# Side-chain replacements in an antibody Fv against a Myceligenerans phosphopantetheine binding protein

The binder covers a largely helical surface of the target, a phosphopantetheine binding protein from Myceligenerans, where exposed hydrophobic side chains lie among serines and charged residues. The target sequence may represent one domain of the protein. All structures and effects on binding described here are computed, not measured.

Target: MKAEKDERVDPGTMSAAIGETMGEVLGVAALGADEDFFARGGDSLRALEMVSRLGSHPAVPLARSSEAQSRLVESVFVDGTPAGLATVLTEFENH

Starting Fv: VH: QVQLVESGPGRVKPSQTLSLTCTVSGDSISKLFYSWNWIRQPAGKELEWIGRIFSSERTNYNPSLKSRVTISVDRSKNEFSLTLNSVTAADTAVYFCGRAHFIIILDYWGQGTLVTVSS VL: AIQMTQSPSTLSASVGDRVTITCRASQDIYNLLAWYQQKPGKAPKLLIYDASSLLSGVPTRFSGSGSGTEFTLTISSLQPDDFASYYCQQYKSPATFGRGTKVEIK

Folding the sequences together gives this model.
Amino acid sequence: MKAEKDERVDPGTMSAAIGETMGEVLGVAALGADEDFFARGGDSLRALEMVSRLGSHPAVPLARSSEAQSRLVESVFVDGTPAGLATVLTEFENH
Amino acid sequence: QVQLVESGPGRVKPSQTLSLTCTVSGDSISKLFYSWNWIRQPAGKELEWIGRIFSSERTNYNPSLKSRVTISVDRSKNEFSLTLNSVTAADTAVYFCGRAHFIIILDYWGQGTLVTVSS
Amino acid sequence: AIQMTQSPSTLSASVGDRVTITCRASQDIYNLLAWYQQKPGKAPKLLIYDASSLLSGVPTRFSGSGSGTEFTLTISSLQPDDFASYYCQQYKSPATFGRGTKVEIK
Repeated sequence: MKAEKDERVDPGTMSAAIGETMGEVLGVAALGADEDFFARGGDSLRALEMVSRLGSHPAVPLARSSEAQSRLVESVFVDGTPAGLATVLTEFENH
Repeated sequence: QVQLVESGPGRVKPSQTLSLTCTVSGDSISKLFYSWNWIRQPAGKELEWIGRIFSSERTNYNPSLKSRVTISVDRSKNEFSLTLNSVTAADTAVYFCGRAHFIIILDYWGQGTLVTVSS
Repeated sequence: AIQMTQSPSTLSASVGDRVTITCRASQDIYNLLAWYQQKPGKAPKLLIYDASSLLSGVPTRFSGSGSGTEFTLTISSLQPDDFASYYCQQYKSPATFGRGTKVEIK
């Protein structure tokens, strides 16, 4: 494996880290890229906790700012999948 | 304490534009993790969600109204506004503004303002 | 759009009665449902969010249950202050309200 300090975080890596974080918050195994947080027993308070943890997750540096945090909370109720949130962060950065 | 107050004309002619403003006190419209919503209720009828705006200025609109609706913010006045184009008698309703905690759950509502669409 | 079917539309009850109101969603909304109380001439007031979470300050005689497509609001012992209209609201996608249930004195 390769660790590159200057590489942008790849969407698949973010999706996996988001799924892991979702699983930790829910007390289950990491969610797959298309598994919805609320379908797996999430709720509004746990969604906020999950988004907060992403803000300090080393594999999801795009989630650190307060604006990215707000954007994730906006999105999780519409598409609460790891892939969906990873896409939101990628599109947020490019704006 | 958070208060929301609707203001605007009580009467609008058919085919014209309805414009309302919600003035927010006791809270900042720029605060993260909240959305600012418009809801309406025709007399004796169901509540209809019109749309919302976030602190980021992103919007979501009810698909049935999307072609006619604009929601905007004025951060300097701590206000957000509704514009509804091409109104008809079917748009006669009490209009409420509301704050959604956790972006979705409406925890503060204004008192409502009646808007009548008539010639 | 997600349709919310609320029943009954009107319910006559006496103080002390157990009152049950239901909402059915046209598709799975998980637990993303709120209940509101509205008295004539006033704005709605939030009671319950996430299907079963009671807002602070709401009397414990109110409870919510359900997930997926079927949801219930229960008032365990109706009080005079509870004669009002009740609305469910989904928030999985652009928000949709039920048509309401008017709870009135028998």

The prefixes H: and L: mark the binder's heavy and light chains, and unprefixed residues belong to the target. Numbering is sequential along each chain and follows no antibody scheme. Each mutant is made from and compared with the parent sequence, meaning the best design so far.

Mutant 1. H:isoleucine 103 to asparagine, against the parent sequence: equivalent predicted binding. In CDR-H3, the isoleucine rests on Glu74, whereas the polar asparagine only grazes Val73 and Glu74. The hydrophobic contact appears dispensable here.

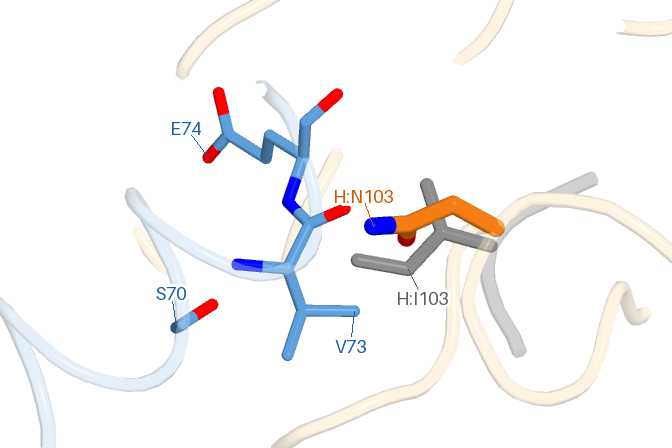
H:isoleucine 103 to asparagine near Ser70, Val73 and Glu74, with the old side chain gray, the new one orange and target residues blue. Dashes in these pictures mark polar contacts in a single prediction; the description keeps to bonds found in a majority of the models.

Mutant 2. According to the prediction, H:phenylalanine 54 to tyrosine with L:tyrosine 49 to valine binds no differently from the parent sequence. The CDR-H2 ring stays against Glu74, and the tyrosine adds a hydrogen bond to it. Framework position L:49 makes no lasting target contact with either side chain, while L:Asp50 gains contact with Asp43.

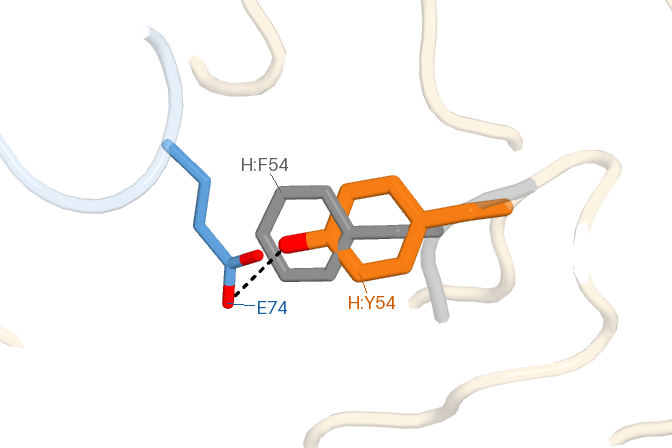
H:phenylalanine 54 to tyrosine beside Glu74.

Mutant 3. If we introduce H:phenylalanine 54 to tyrosine alone, predicted binding holds steady. The hydrogen bond to Glu74 forms again, and H:Phe102 picks up contact with Ser44. The new bond may simply replace one that the carboxylate would make with water.

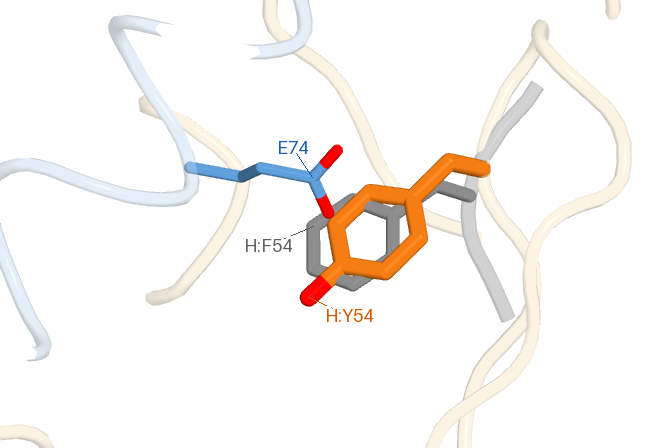
H:phenylalanine 54 to tyrosine, shown with Glu74.

Mutant 4. H:phenylalanine 102 to tyrosine with L:leucine 32 to arginine, against the parent sequence: far weaker predicted binding. In the parent, H:Phe102 lies on Leu48, and L:Leu32 in CDR-L1 lies on Phe38 and Phe77. The mutant cannot be placed reliably, so its contacts are unknown. Both replacements bring polar groups to hydrophobic sites, and either could be responsible.

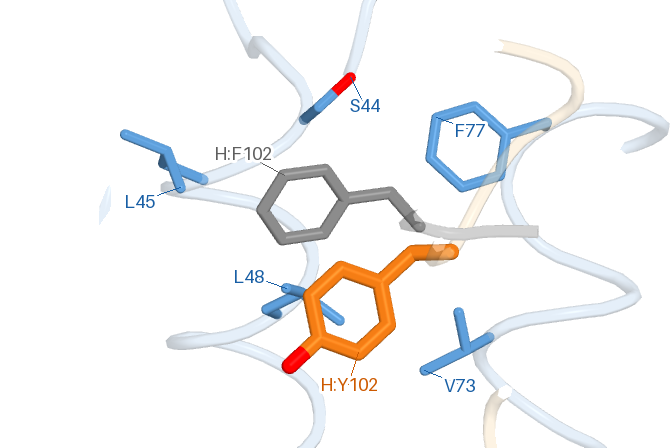
H:phenylalanine 102 to tyrosine, overlaid on the parent's pose among Ser44, Leu45, Leu48, Val73 and Phe77.

Mutant 5. The H:isoleucine 103 to tyrosine mutant is predicted to bind about as well as the parent sequence. The larger side chain extends the contact from Glu74 to Ser70 and Val73, and hydrogen-bonds to Ser70. Covering more of the target here brings no evident benefit.

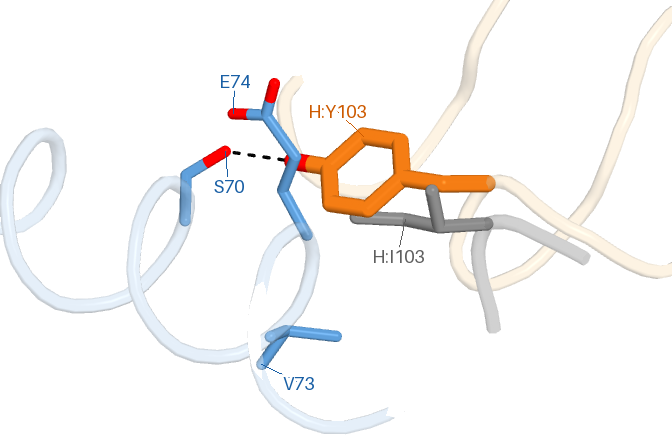
H:isoleucine 103 to tyrosine with Ser70, Val73 and Glu74.

Mutant 6. With L:leucine 32 to tyrosine, we see much looser binding in the prediction. Leucine sits against Phe38 and Phe77, but with tyrosine no dependable binding arrangement emerges. This lone replacement shows that the position is sensitive. A plausible reason is that the site suits a compact nonpolar side chain and accommodates neither a rigid ring nor a long, charged arginine.

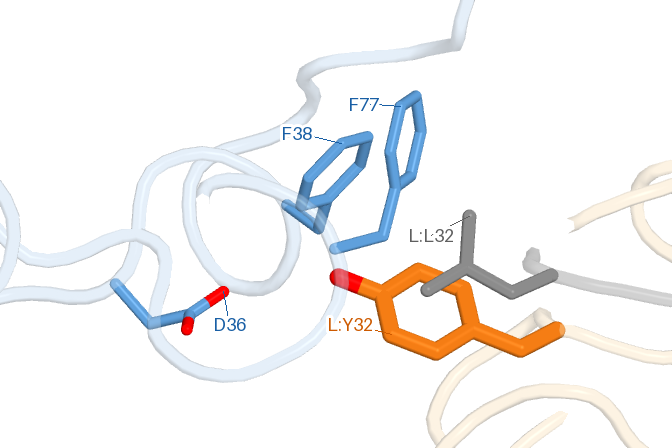
L:leucine 32 to tyrosine near Asp36, Phe38 and Phe77.

Mutant 7. H:phenylalanine 54 to tyrosine with H:isoleucine 103 to asparagine, against the parent sequence: equivalent computed binding. Both positions touch Glu74 before and after, and this time the tyrosine makes no hydrogen bond. The replacements are as neutral together as apart.

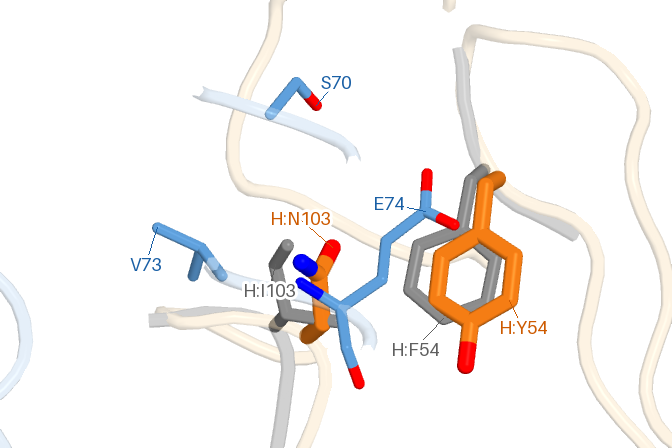
H:isoleucine 103 to asparagine and H:phenylalanine 54 to tyrosine with Ser70, Val73 and Glu74.

Mutant 8. According to the prediction, L:asparagine 31 to leucine with L:lysine 92 to valine matches the parent sequence. Leucine cannot keep the asparagine's hydrogen bond to the Gly42 backbone and only brushes Gly41, Gly42 and Asp43. In CDR-L3, the lysine's faint contact with Phe77 and Val78 shrinks to Phe77 alone. L:Asp50 gains contact with Asp43, and L:Tyr30 loses Asp36. The bond to Gly42 does not look essential.

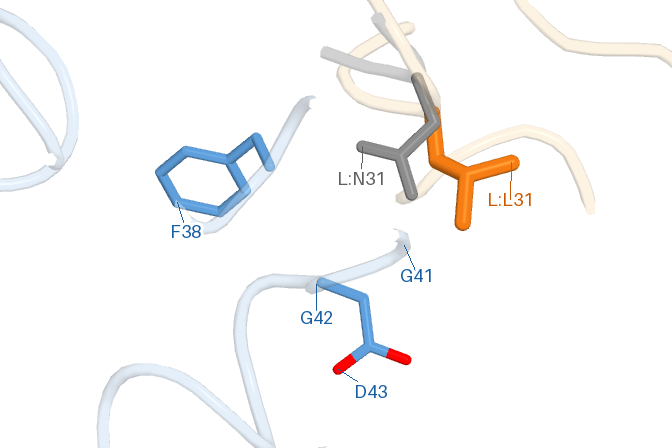
L:asparagine 31 to leucine near Phe38, Gly41, Gly42 and Asp43.

Mutant 9. If we introduce L:tyrosine 30 to histidine, modelled binding stays level. Histidine covers Asp36, Phe38 and Ala39 as tyrosine does, and adds a hydrogen bond to Asp36. Either flat ring seems adequate for this patch.

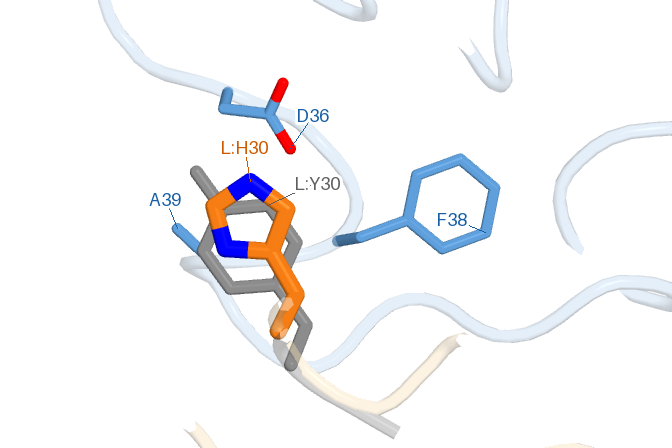
L:tyrosine 30 to histidine against Asp36, Phe38 and Ala39.

Mutant 10. H:leucine 32 to arginine with L:tyrosine 30 to asparagine, against the parent sequence: far weaker predicted binding. The parent's CDR-H1 leucine rests on Ser66 and Ser70, and its tyrosine covers Asp36, Phe38 and Ala39. The mutant has no trustworthy placement. The loss could come from the added bulk and charge, the missing ring, or both.

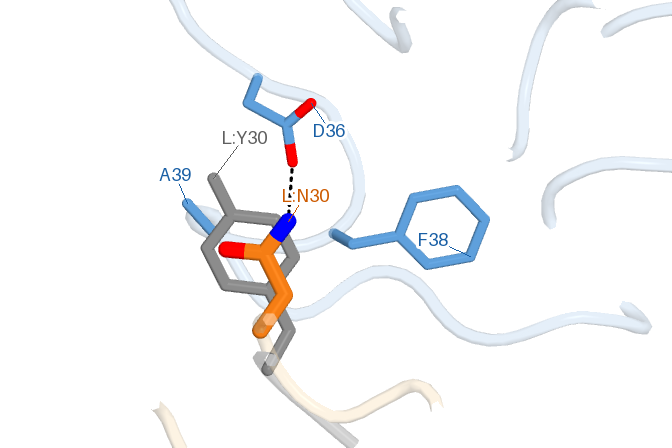
L:tyrosine 30 to asparagine near Asp36, Phe38 and Ala39.

Mutant 11. The H:phenylalanine 102 to methionine mutant is predicted to bind better than the parent sequence. Phenylalanine contacts Leu48, while methionine reaches Ser44 and Leu45 as well. Its flexible, nonpolar chain probably follows this surface more closely than a rigid ring can. This mutant becomes the parent sequence.

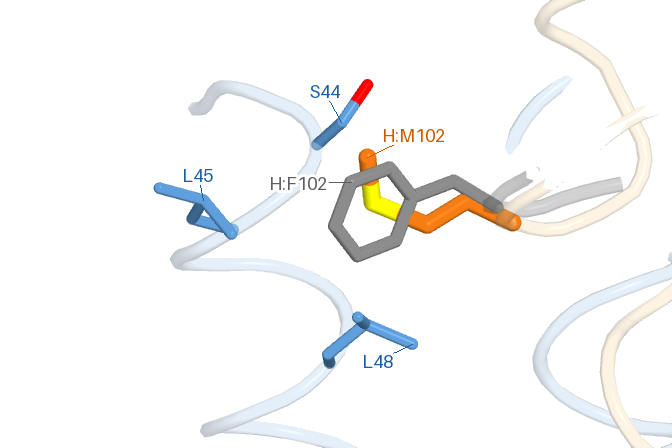
H:phenylalanine 102 to methionine with Ser44, Leu45 and Leu48.

Mutant 12. With L:asparagine 31 to serine and L:tyrosine 91 to phenylalanine, we see steady binding in the prediction. Serine gives up the bond to Gly42 and makes no persistent contact. In CDR-L3, phenylalanine settles against Phe77, where tyrosine only skims Ser44 and Phe77. The effects may cancel, or both may be small.

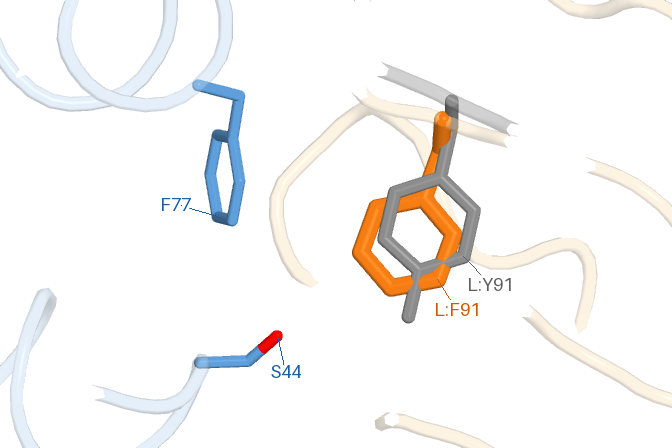
L:tyrosine 91 to phenylalanine beside Ser44 and Phe77.

Mutant 13. H:leucine 32 to isoleucine with L:tyrosine 30 to glycine, against the parent sequence: much weaker computed binding. No reliable complex is obtained. Glycine removes the side chain covering Asp36, Phe38 and Ala39, and isoleucine alters the shape presented to Ser66 and Ser70. The glycine is the more drastic change chemically, but its effect is not isolated.

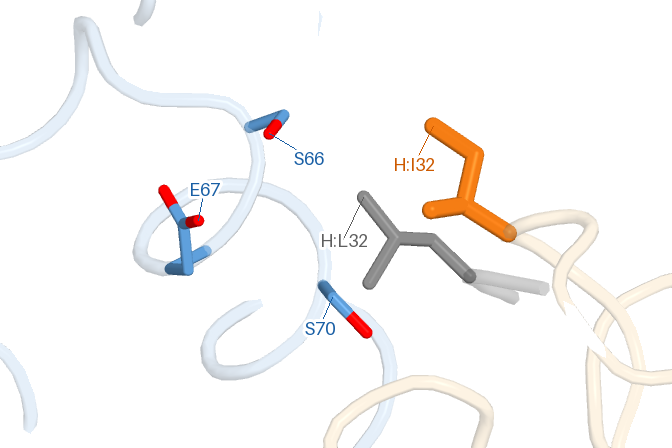
H:leucine 32 to isoleucine near Ser66, Glu67 and Ser70.

Mutant 14. According to the prediction, L:tyrosine 30 to phenylalanine with L:leucine 32 to phenylalanine binds far worse than the parent sequence. Both original residues touch Phe38, and the mutant's position on the target is uncertain. L:30 keeps its ring but loses its hydroxyl, while L:32 grows. The result fits crowding at L:32, as suggested for mutant 6, though L:30 may contribute.

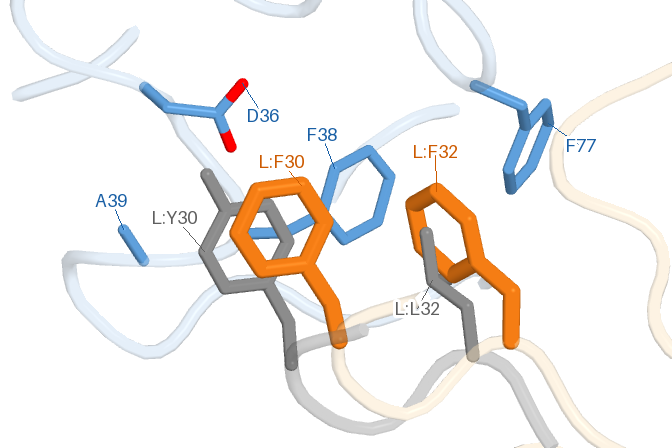
L:tyrosine 30 to phenylalanine and L:leucine 32 to phenylalanine with Asp36, Phe38, Ala39 and Phe77.

Mutant 15. If we introduce H:isoleucine 103 to glutamate and H:isoleucine 105 to tyrosine, predicted binding loosens. H:Ile103 rests on Val73 and Glu74 in the current parent, whereas glutamate loses Val73 and brings a negative charge close to Glu74. H:105 loses its faint contact with Ser44. Repulsion is a likely cause, since the uncharged replacements at H:103 are tolerated, but the tyrosine cannot be excluded.

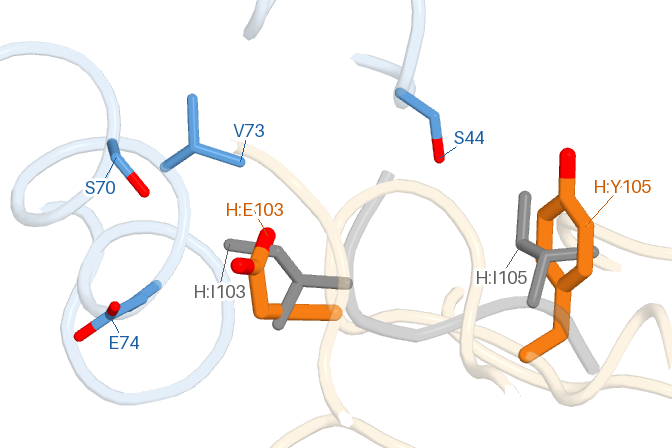
H:isoleucine 103 to glutamate and H:isoleucine 105 to tyrosine with Ser44, Ser70, Val73 and Glu74.

Mutant 16. H:asparagine 60 to aspartate with H:isoleucine 103 to asparagine, against the parent sequence: stronger predicted binding. H:60, in CDR-H2, has no stable target contact in either form, and H:Asn103 keeps Glu74 but leaves Val73. Elsewhere, H:Met102 reaches Phe77 and the H:Phe33 backbone hydrogen-bonds to Ser70. Contacts at the replaced positions do not explain the gain, and H:Asn103 is neutral in the earlier parent, so an indirect adjustment is possible. Both replacements are carried forward.

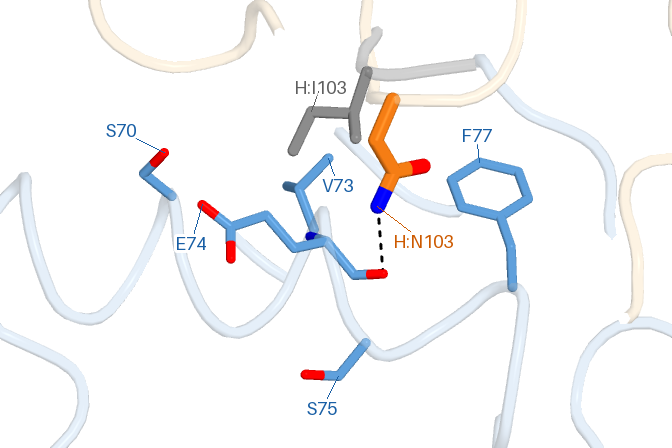
H:isoleucine 103 to asparagine near Ser70, Val73, Glu74, Ser75 and Phe77.

Mutant 17. H:phenylalanine 33 to leucine with H:isoleucine 104 to valine is predicted to bind better than the parent sequence. The CDR-H1 leucine keeps Ser70 and Val73 but loses Gln69 and the backbone bond to Ser70. Valine touches Phe77 as isoleucine does, and H:Ser56 regains a hydrogen bond to Glu74 seen in the starting design. Smaller side chains may let the loops seat more comfortably, although neither replacement can be credited alone. Both are kept.

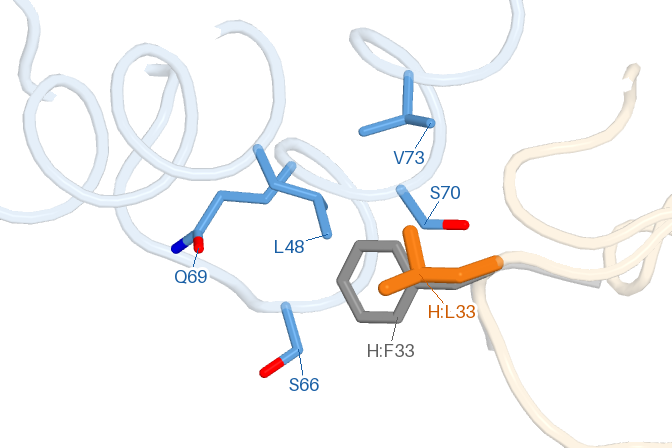
H:phenylalanine 33 to leucine with Leu48, Ser66, Gln69, Ser70 and Val73.

Mutant 17 is the best design overall, with a confidently modelled interface and far stronger predicted binding than the starting Fv. It carries H:Leu33, H:Asp60, H:Met102, H:Asn103 and H:Val104, and its light chain is unchanged.

Final Fv: VH: QVQLVESGPGRVKPSQTLSLTCTVSGDSISKLLYSWNWIRQPAGKELEWIGRIFSSERTDYNPSLKSRVTISVDRSKNEFSLTLNSVTAADTAVYFCGRAHMNVILDYWGQGTLVTVSS VL: AIQMTQSPSTLSASVGDRVTITCRASQDIYNLLAWYQQKPGKAPKLLIYDASSLLSGVPTRFSGSGSGTEFTLTISSLQPDDFASYYCQQYKSPATFGRGTKVEIK

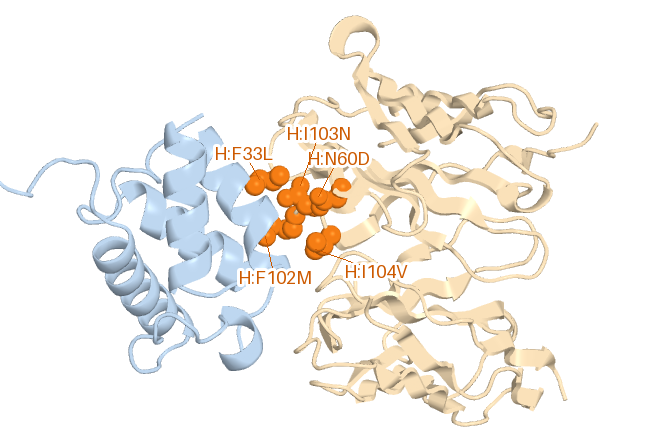
The final complex, with the target pale blue, the binder pale orange and side chains that differ from the start as orange spheres.

The predictions favor medium-sized nonpolar side chains on this target's hydrophobic surface. Methionine at H:102, the only replacement shown to help by itself, spans Leu48, Val73 and Phe77 in the final model. Leucine at L:32 fits against Phe38 and Phe77, supported by H:Val104 and L:Tyr91 on Phe77. H:Leu32 and H:Leu33 cover Ser66, Ser70 and Val73, and a tyrosine or histidine ring at L:30 covers Asp36, Phe38 and Ala39.

Among the polar contacts, Glu74 lies against H:Phe54 and H:Asn103, takes a hydrogen bond from H:Ser56 and forms a salt bridge with H:Arg58, despite that arginine's closeness to Arg71. L:Asp50 hydrogen-bonds to Ser44. Extra hydrogen bonds from H:54, H:103 or L:30 bring no predicted gain by themselves, and L:31 tolerates losing its bond to Gly42.

The predictions argue most clearly against larger side chains at L:32. On evidence from paired replacements only, they also discourage a negative charge at H:103 beside Glu74, and changing H:Leu32 while removing the ring at L:30.